An aspartate on a loop of the target, a DUF2513 domain-containing protein from Hyphomicrobiales, is met by side-chain and backbone groups of an antibody Fv. Everything said here about structures and binding comes from computational prediction, not measurement.

Target: MKRDMDLIRLLLLEIEEKHDGTGRAVNVQVDGRPRDEVTEHLFMLAEAGLIEGRDASHLQGRNFLVLRMTWNGHEFLDGIRDPKIWAETKEGAKKVGAFSLDVFSAIAKGIVKKKIADLSGVEIDL

Starting Fv: VH: EVQLVESGGGLVQPGGSLRLSCAASGFPVRKRAMHWVRQAPGKGLEWVGWIQAKYEYTNYADSVKGRFTISADTSKNTAYLQMNSLRAEDTAVYYCARFPSLQYDSDDPNANSAYWGQGTLVTVSS VL: DIQMTQSPSSLSASVGDRVTITCRASQDVSNYLAWYQQKPGKAPKLLIYSASSLESGVPSRFSGSGSGTDFTLTISSLQPEDFATYYCQQQSSTPLTFGQGTKVEIK

The prefixes H: and L: mark the binder's heavy and light chains, each numbered sequentially; target residues carry no prefix. The aspartate, Asp31, forms a salt bridge with H:Arg32 and hydrogen-bonds to the backbone of H:Ala33. Its loop also meets CDR-H3 and L:Tyr32, while CDR-H2 lies against the helix bearing Leu10, Leu13 and Glu14. The starting Fv is the first running best.

H:Tyr104Arg leaves the predicted hold on the target about as it was. The tyrosine rests against Arg35 and hydrogen-bonds through its backbone to Gln29. Arginine gives up both and brings a like charge near Arg35, while L:Tyr32 gains a bond to the Arg35 backbone. The mutation is not kept.

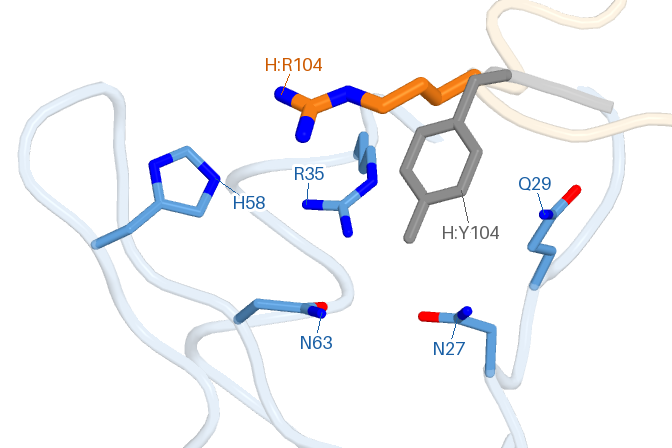
H:Tyr104Arg near Gln29 and Arg35, with the old side chain gray, the new one orange and target residues blue. Only one of the repeated predictions is pictured each time, with dashes for its possible hydrogen bonds; the text follows the consensus of the predictions, so the two can differ.

The predicted effect of H:Tyr104Phe is unfavorable for binding. The ring stays against Arg35, the bond to Gln29 goes, and L:Tyr32 gains the same backbone bond. The contacts do not explain why this conservative mutation fares worse than arginine. Tyrosine stays.

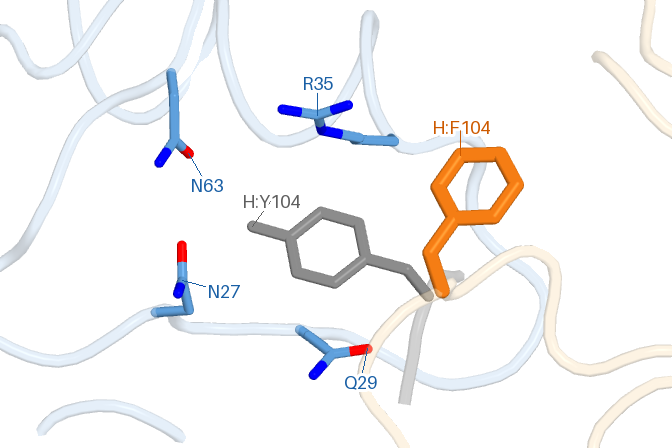
H:Tyr104Phe beside Gln29 and Arg35.

After L:Tyr32Asp, modelled binding moves sharply downward. This CDR-L1 tyrosine covers Pro34 and Asp36 and hydrogen-bonds to the latter, whereas the candidate cannot be placed reliably on the target. Replacing the ring with a carboxylate plausibly removes packing and repels Asp36.

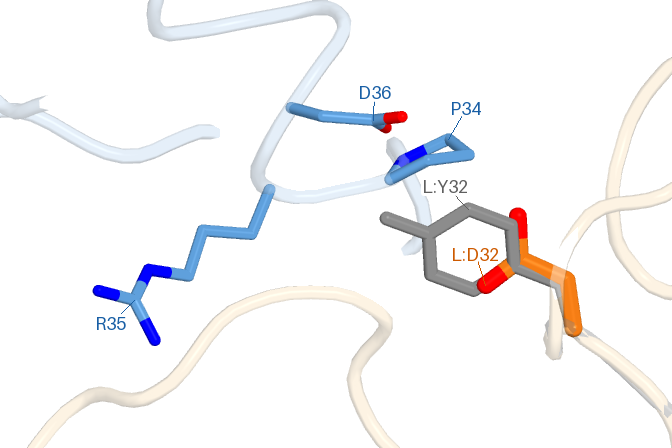
L:Tyr32Asp laid onto the earlier pose, with Pro34, Arg35 and Asp36.

H:Tyr55Val + H:Gln103His + L:Tyr32Asn leaves the computed hold far looser. In the running best, H:Tyr55 lies across Leu10, Leu13 and Glu14 and hydrogen-bonds to Glu14, while H:Gln103 touches Gln29 and bonds to the Val30 backbone. No dependable complex emerges for the candidate. Removing aromatic rings from both helix and loop may be too much, but no mutation can be singled out.

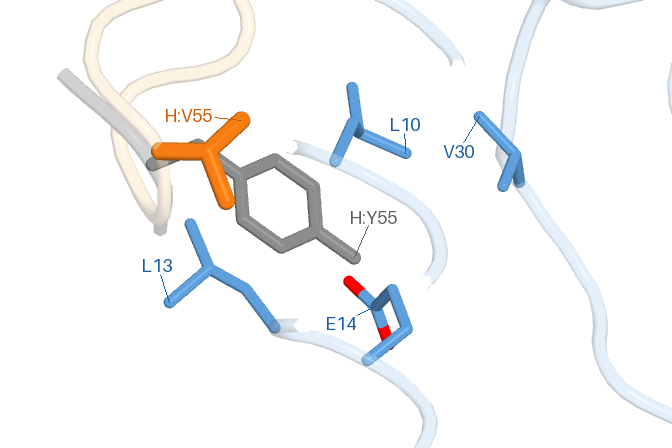
H:Tyr55Val among Leu10, Leu13, Glu14 and Val30.

For H:Gln103Tyr + H:Asn110Asp, the expected effect on binding is favorable, and the candidate becomes the running best. The new CDR-H3 tyrosine keeps the glutamine's contacts, spreads onto Val30 and Arg35, and bonds to the Arg33 backbone. Its neighbors adjust: H:Leu102 reaches Gly32 and L:Tyr32 bonds to the Arg35 backbone, while H:Ser101 loses its backbone bond with Gly32 and H:Tyr104 leaves Arg35. Broader coverage of the loop is a plausible cause, although H:Asp110, which makes no lasting target contact, may contribute indirectly.

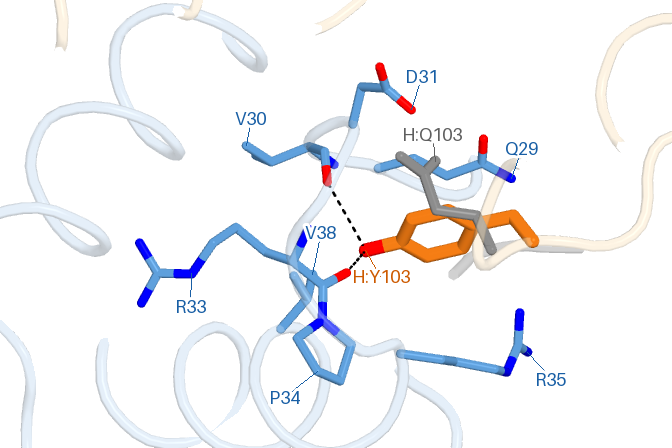
H:Gln103Tyr with Gln29, Val30, Arg33 and Arg35.

With H:Tyr103Pro, predicted binding falls steeply. Of the tyrosine's contacts, proline retains only Gln29. L:Tyr32 also loses its bond to Arg35, and a new backbone bond between H:Leu102 and Gly32 does not compensate. Proline is probably too small to cover the target loop and may also constrain CDR-H3.

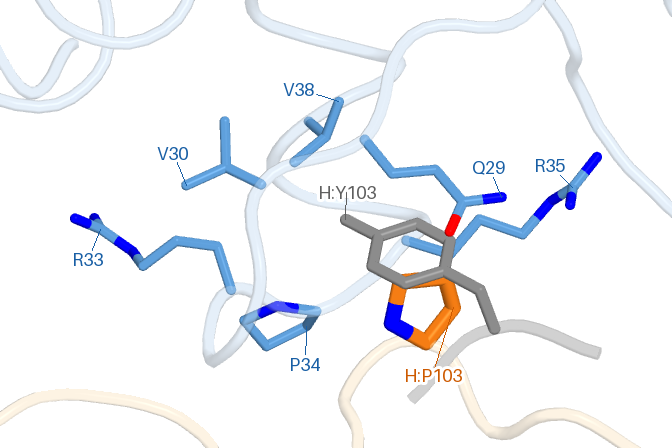
H:Tyr103Pro with Gln29, Val30, Arg33 and Arg35.

H:Ala33Asp + H:Tyr104Arg greatly loosens the modelled hold, leaving the binder's position uncertain. Beforehand, H:Ala33 in CDR-H1 offers its backbone to Asp31, and H:Tyr104 only grazes Gln29. Since the arginine was neutral in the starting Fv, repulsion between the new aspartate and Asp31 is a reasonable suspicion, though the pair does not establish it.

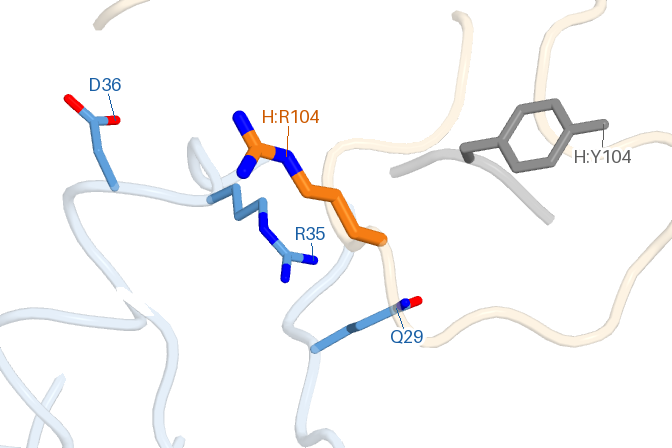
H:Tyr104Arg laid onto the earlier pose, near Gln29, Arg35 and Asp36.

The computed effect of H:Tyr55Asp + L:Tyr32Phe is strongly unfavorable, and no trustworthy arrangement is found. Aspartate would put a negative charge beside Glu14 and the leucines that H:Tyr55 covers. Phenylalanine could still meet Pro34, but lacks a hydroxyl for bonding to Asp36 and the Arg35 backbone. Either change could be costly.

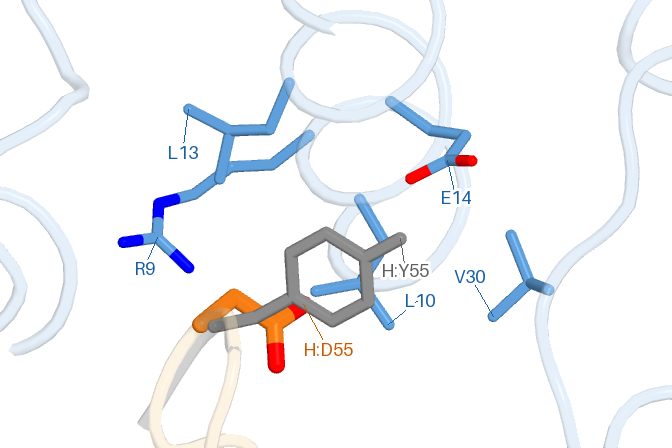
H:Tyr55Asp laid onto the earlier pose, facing Leu10, Leu13 and Glu14.

After H:Ser101Lys, predicted binding moves upward, and the mutation joins the running best. Lysine, like serine, only brushes Asp31. The changes occur next door, where H:Leu102 gains a backbone-to-backbone bond with Arg35 and H:Tyr103 loses its bonds to Val30 and Arg33. A positive charge may suit the nearby aspartate, or CDR-H3 may settle better, but the lysine shows no salt bridge.

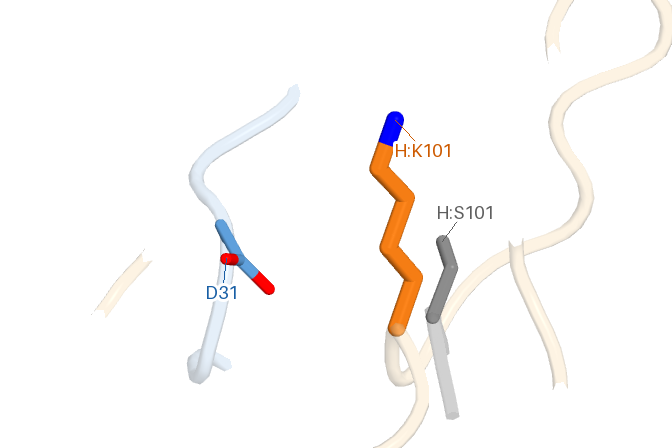
H:Ser101Lys beside Asp31.

H:Leu102Arg leaves the expected hold much weaker. Leucine fits against Gly32, Arg33 and Pro34 while its backbone pairs with Arg35; with arginine, no convincing placement remains. A long, positive side chain probably suits neither the shape of this patch nor the target arginines around it.

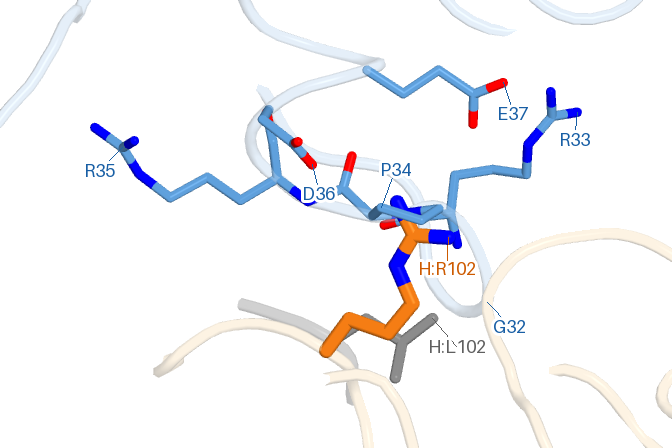
H:Leu102Arg laid onto the earlier pose, along Gly32, Arg33, Pro34 and Arg35.

H:Lys54Arg + H:Tyr55Trp + H:Lys101Tyr is predicted to be very unfavorable for binding. In the running best, H:Lys54 forms salt bridges with Glu14 and Glu17, H:Tyr55 supplements its helix contacts with a backbone bond to Arg9, and H:Lys101 skims Asp31. The candidate's geometry is too uncertain to read. All the replacements are bulkier, so crowding is possible, but their effects cannot be separated.

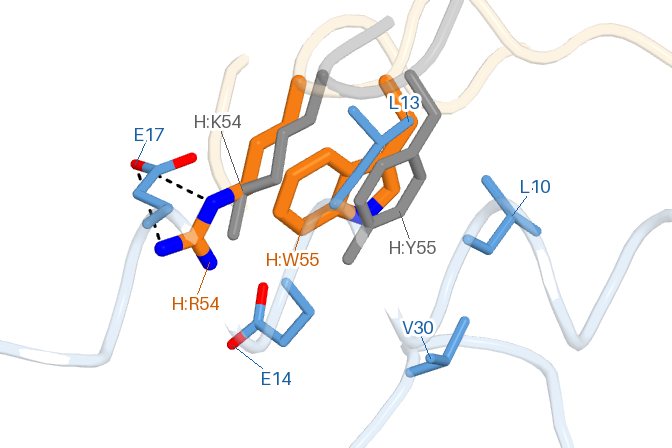
H:Tyr55Trp and H:Lys54Arg with Leu10, Leu13, Glu14 and Glu17.

Following H:Tyr55Asn + H:Glu56Ser, modelled binding drops a long way, with no reliable fit to the target. The original residues cover the leucine patch and Pro83, respectively. Shorter polar side chains would presumably leave these nonpolar surfaces poorly covered.

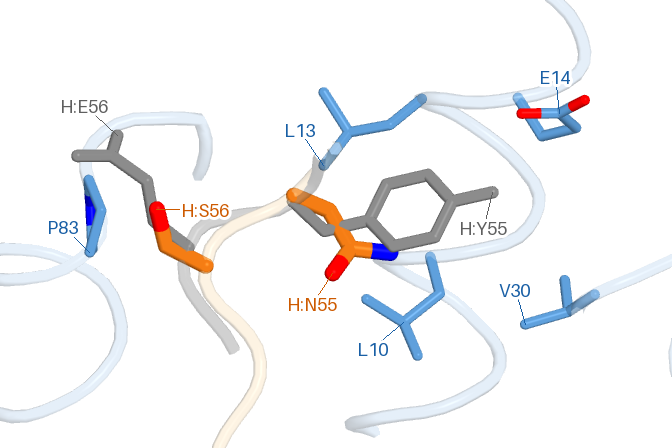
H:Tyr55Asn + H:Glu56Ser laid onto the earlier pose, with Leu10, Leu13, Glu14 and Pro83.

H:Pro28Asn + H:Lys31Asn + H:Gln52Leu makes the predicted hold tighter, and all three enter the running best. H:Leu52 exchanges the glutamine's hydrogen bond to the Asp31 backbone for light contact with Leu10, Val30 and Asp31. Like the residues they replace, H:Asn28 has no persistent contact and H:Asn31 just reaches Asp31. H:Lys54 loses its salt bridge to Glu17. Leucine may suit its partly nonpolar surroundings, but the contacts neither explain the gain nor assign it to one mutation.

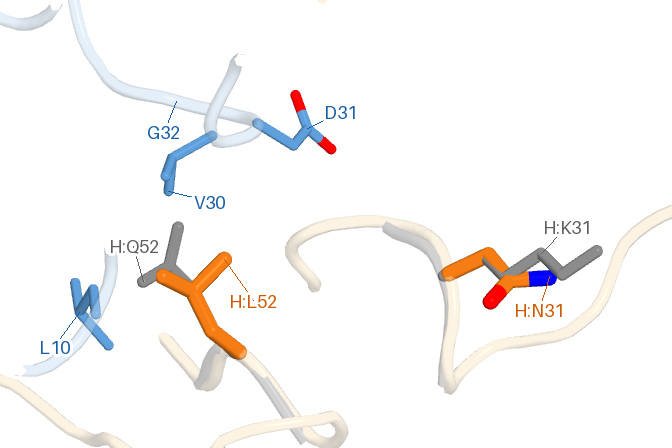
H:Gln52Leu and H:Lys31Asn near Leu10, Val30, Asp31 and Gly32.

The modelled effect of H:Ala33Tyr + H:Tyr55Ile is highly unfavorable, and the complex is no longer well defined. A ring in place of alanine may obstruct the backbone's approach to Asp31. Isoleucine, although hydrophobic enough for Leu10 and Leu13, has neither the tyrosine's flat face nor a hydroxyl for Glu14. Neither mutation is kept.

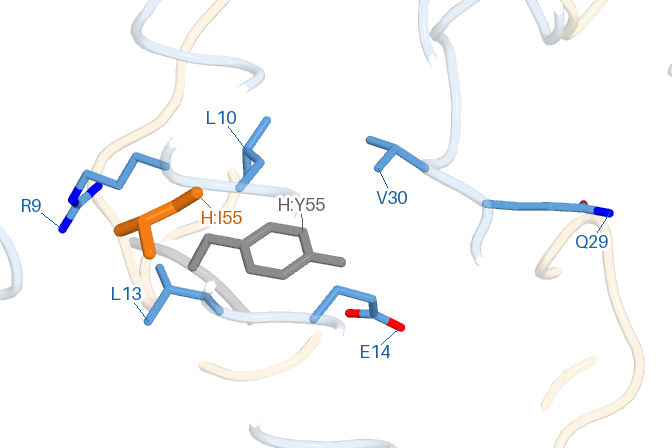
H:Tyr55Ile among Leu10, Leu13 and Glu14.

The best design overall carries H:Pro28Asn + H:Lys31Asn + H:Gln52Leu + H:Ser101Lys + H:Gln103Tyr + H:Asn110Asp. It is predicted to bind far better than the starting Fv, through a confidently modelled interface.

Final Fv: VH: EVQLVESGGGLVQPGGSLRLSCAASGFNVRNRAMHWVRQAPGKGLEWVGWILAKYEYTNYADSVKGRFTISADTSKNTAYLQMNSLRAEDTAVYYCARFPKLYYDSDDPDANSAYWGQGTLVTVSS VL: DIQMTQSPSSLSASVGDRVTITCRASQDVSNYLAWYQQKPGKAPKLLIYSASSLESGVPSRFSGSGSGTDFTLTISSLQPEDFATYYCQQQSSTPLTFGQGTKVEIK

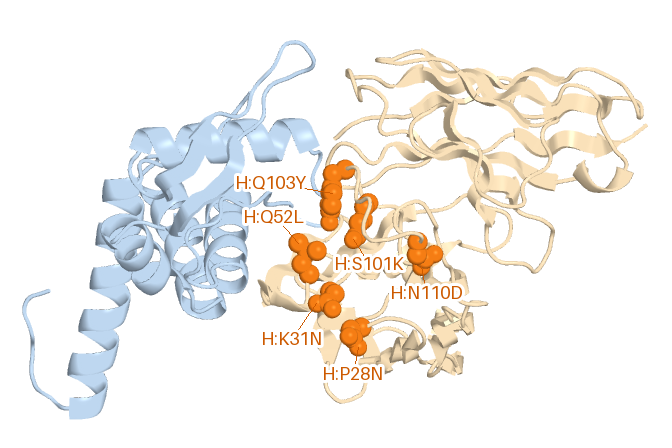
The final complex, with the target pale blue, the binder pale orange and side chains that differ from the start as orange spheres.

The predictions favor a binder that covers both the target's loop and the neighboring helix. On the loop, they favor leucine at H:102 against Gly32 through Pro34, a broad tyrosine at H:103 against Gln29 and Arg35, and tyrosine at L:32 to meet Pro34 and bond to Asp36. Lysine is preferred to serine at H:101. H:Arg32 and the small H:Ala33 engage Asp31, and H:Trp50 covers Gly32 and Arg33, although the arginine and tryptophan are never varied.

On the helix, the favored design sets the aromatic H:Tyr55 and H:Tyr57 over Leu10, with the basic H:Lys54 and H:Arg30 opposite Glu14 and Glu17. Every candidate lacking H:Tyr55 is predicted to bind far worse, though each also carries other mutations. The predictions argue against shrinking the interface tyrosines, placing acids beside the target's carboxylates, or introducing arginine at H:102, proline at H:103 or phenylalanine at H:104.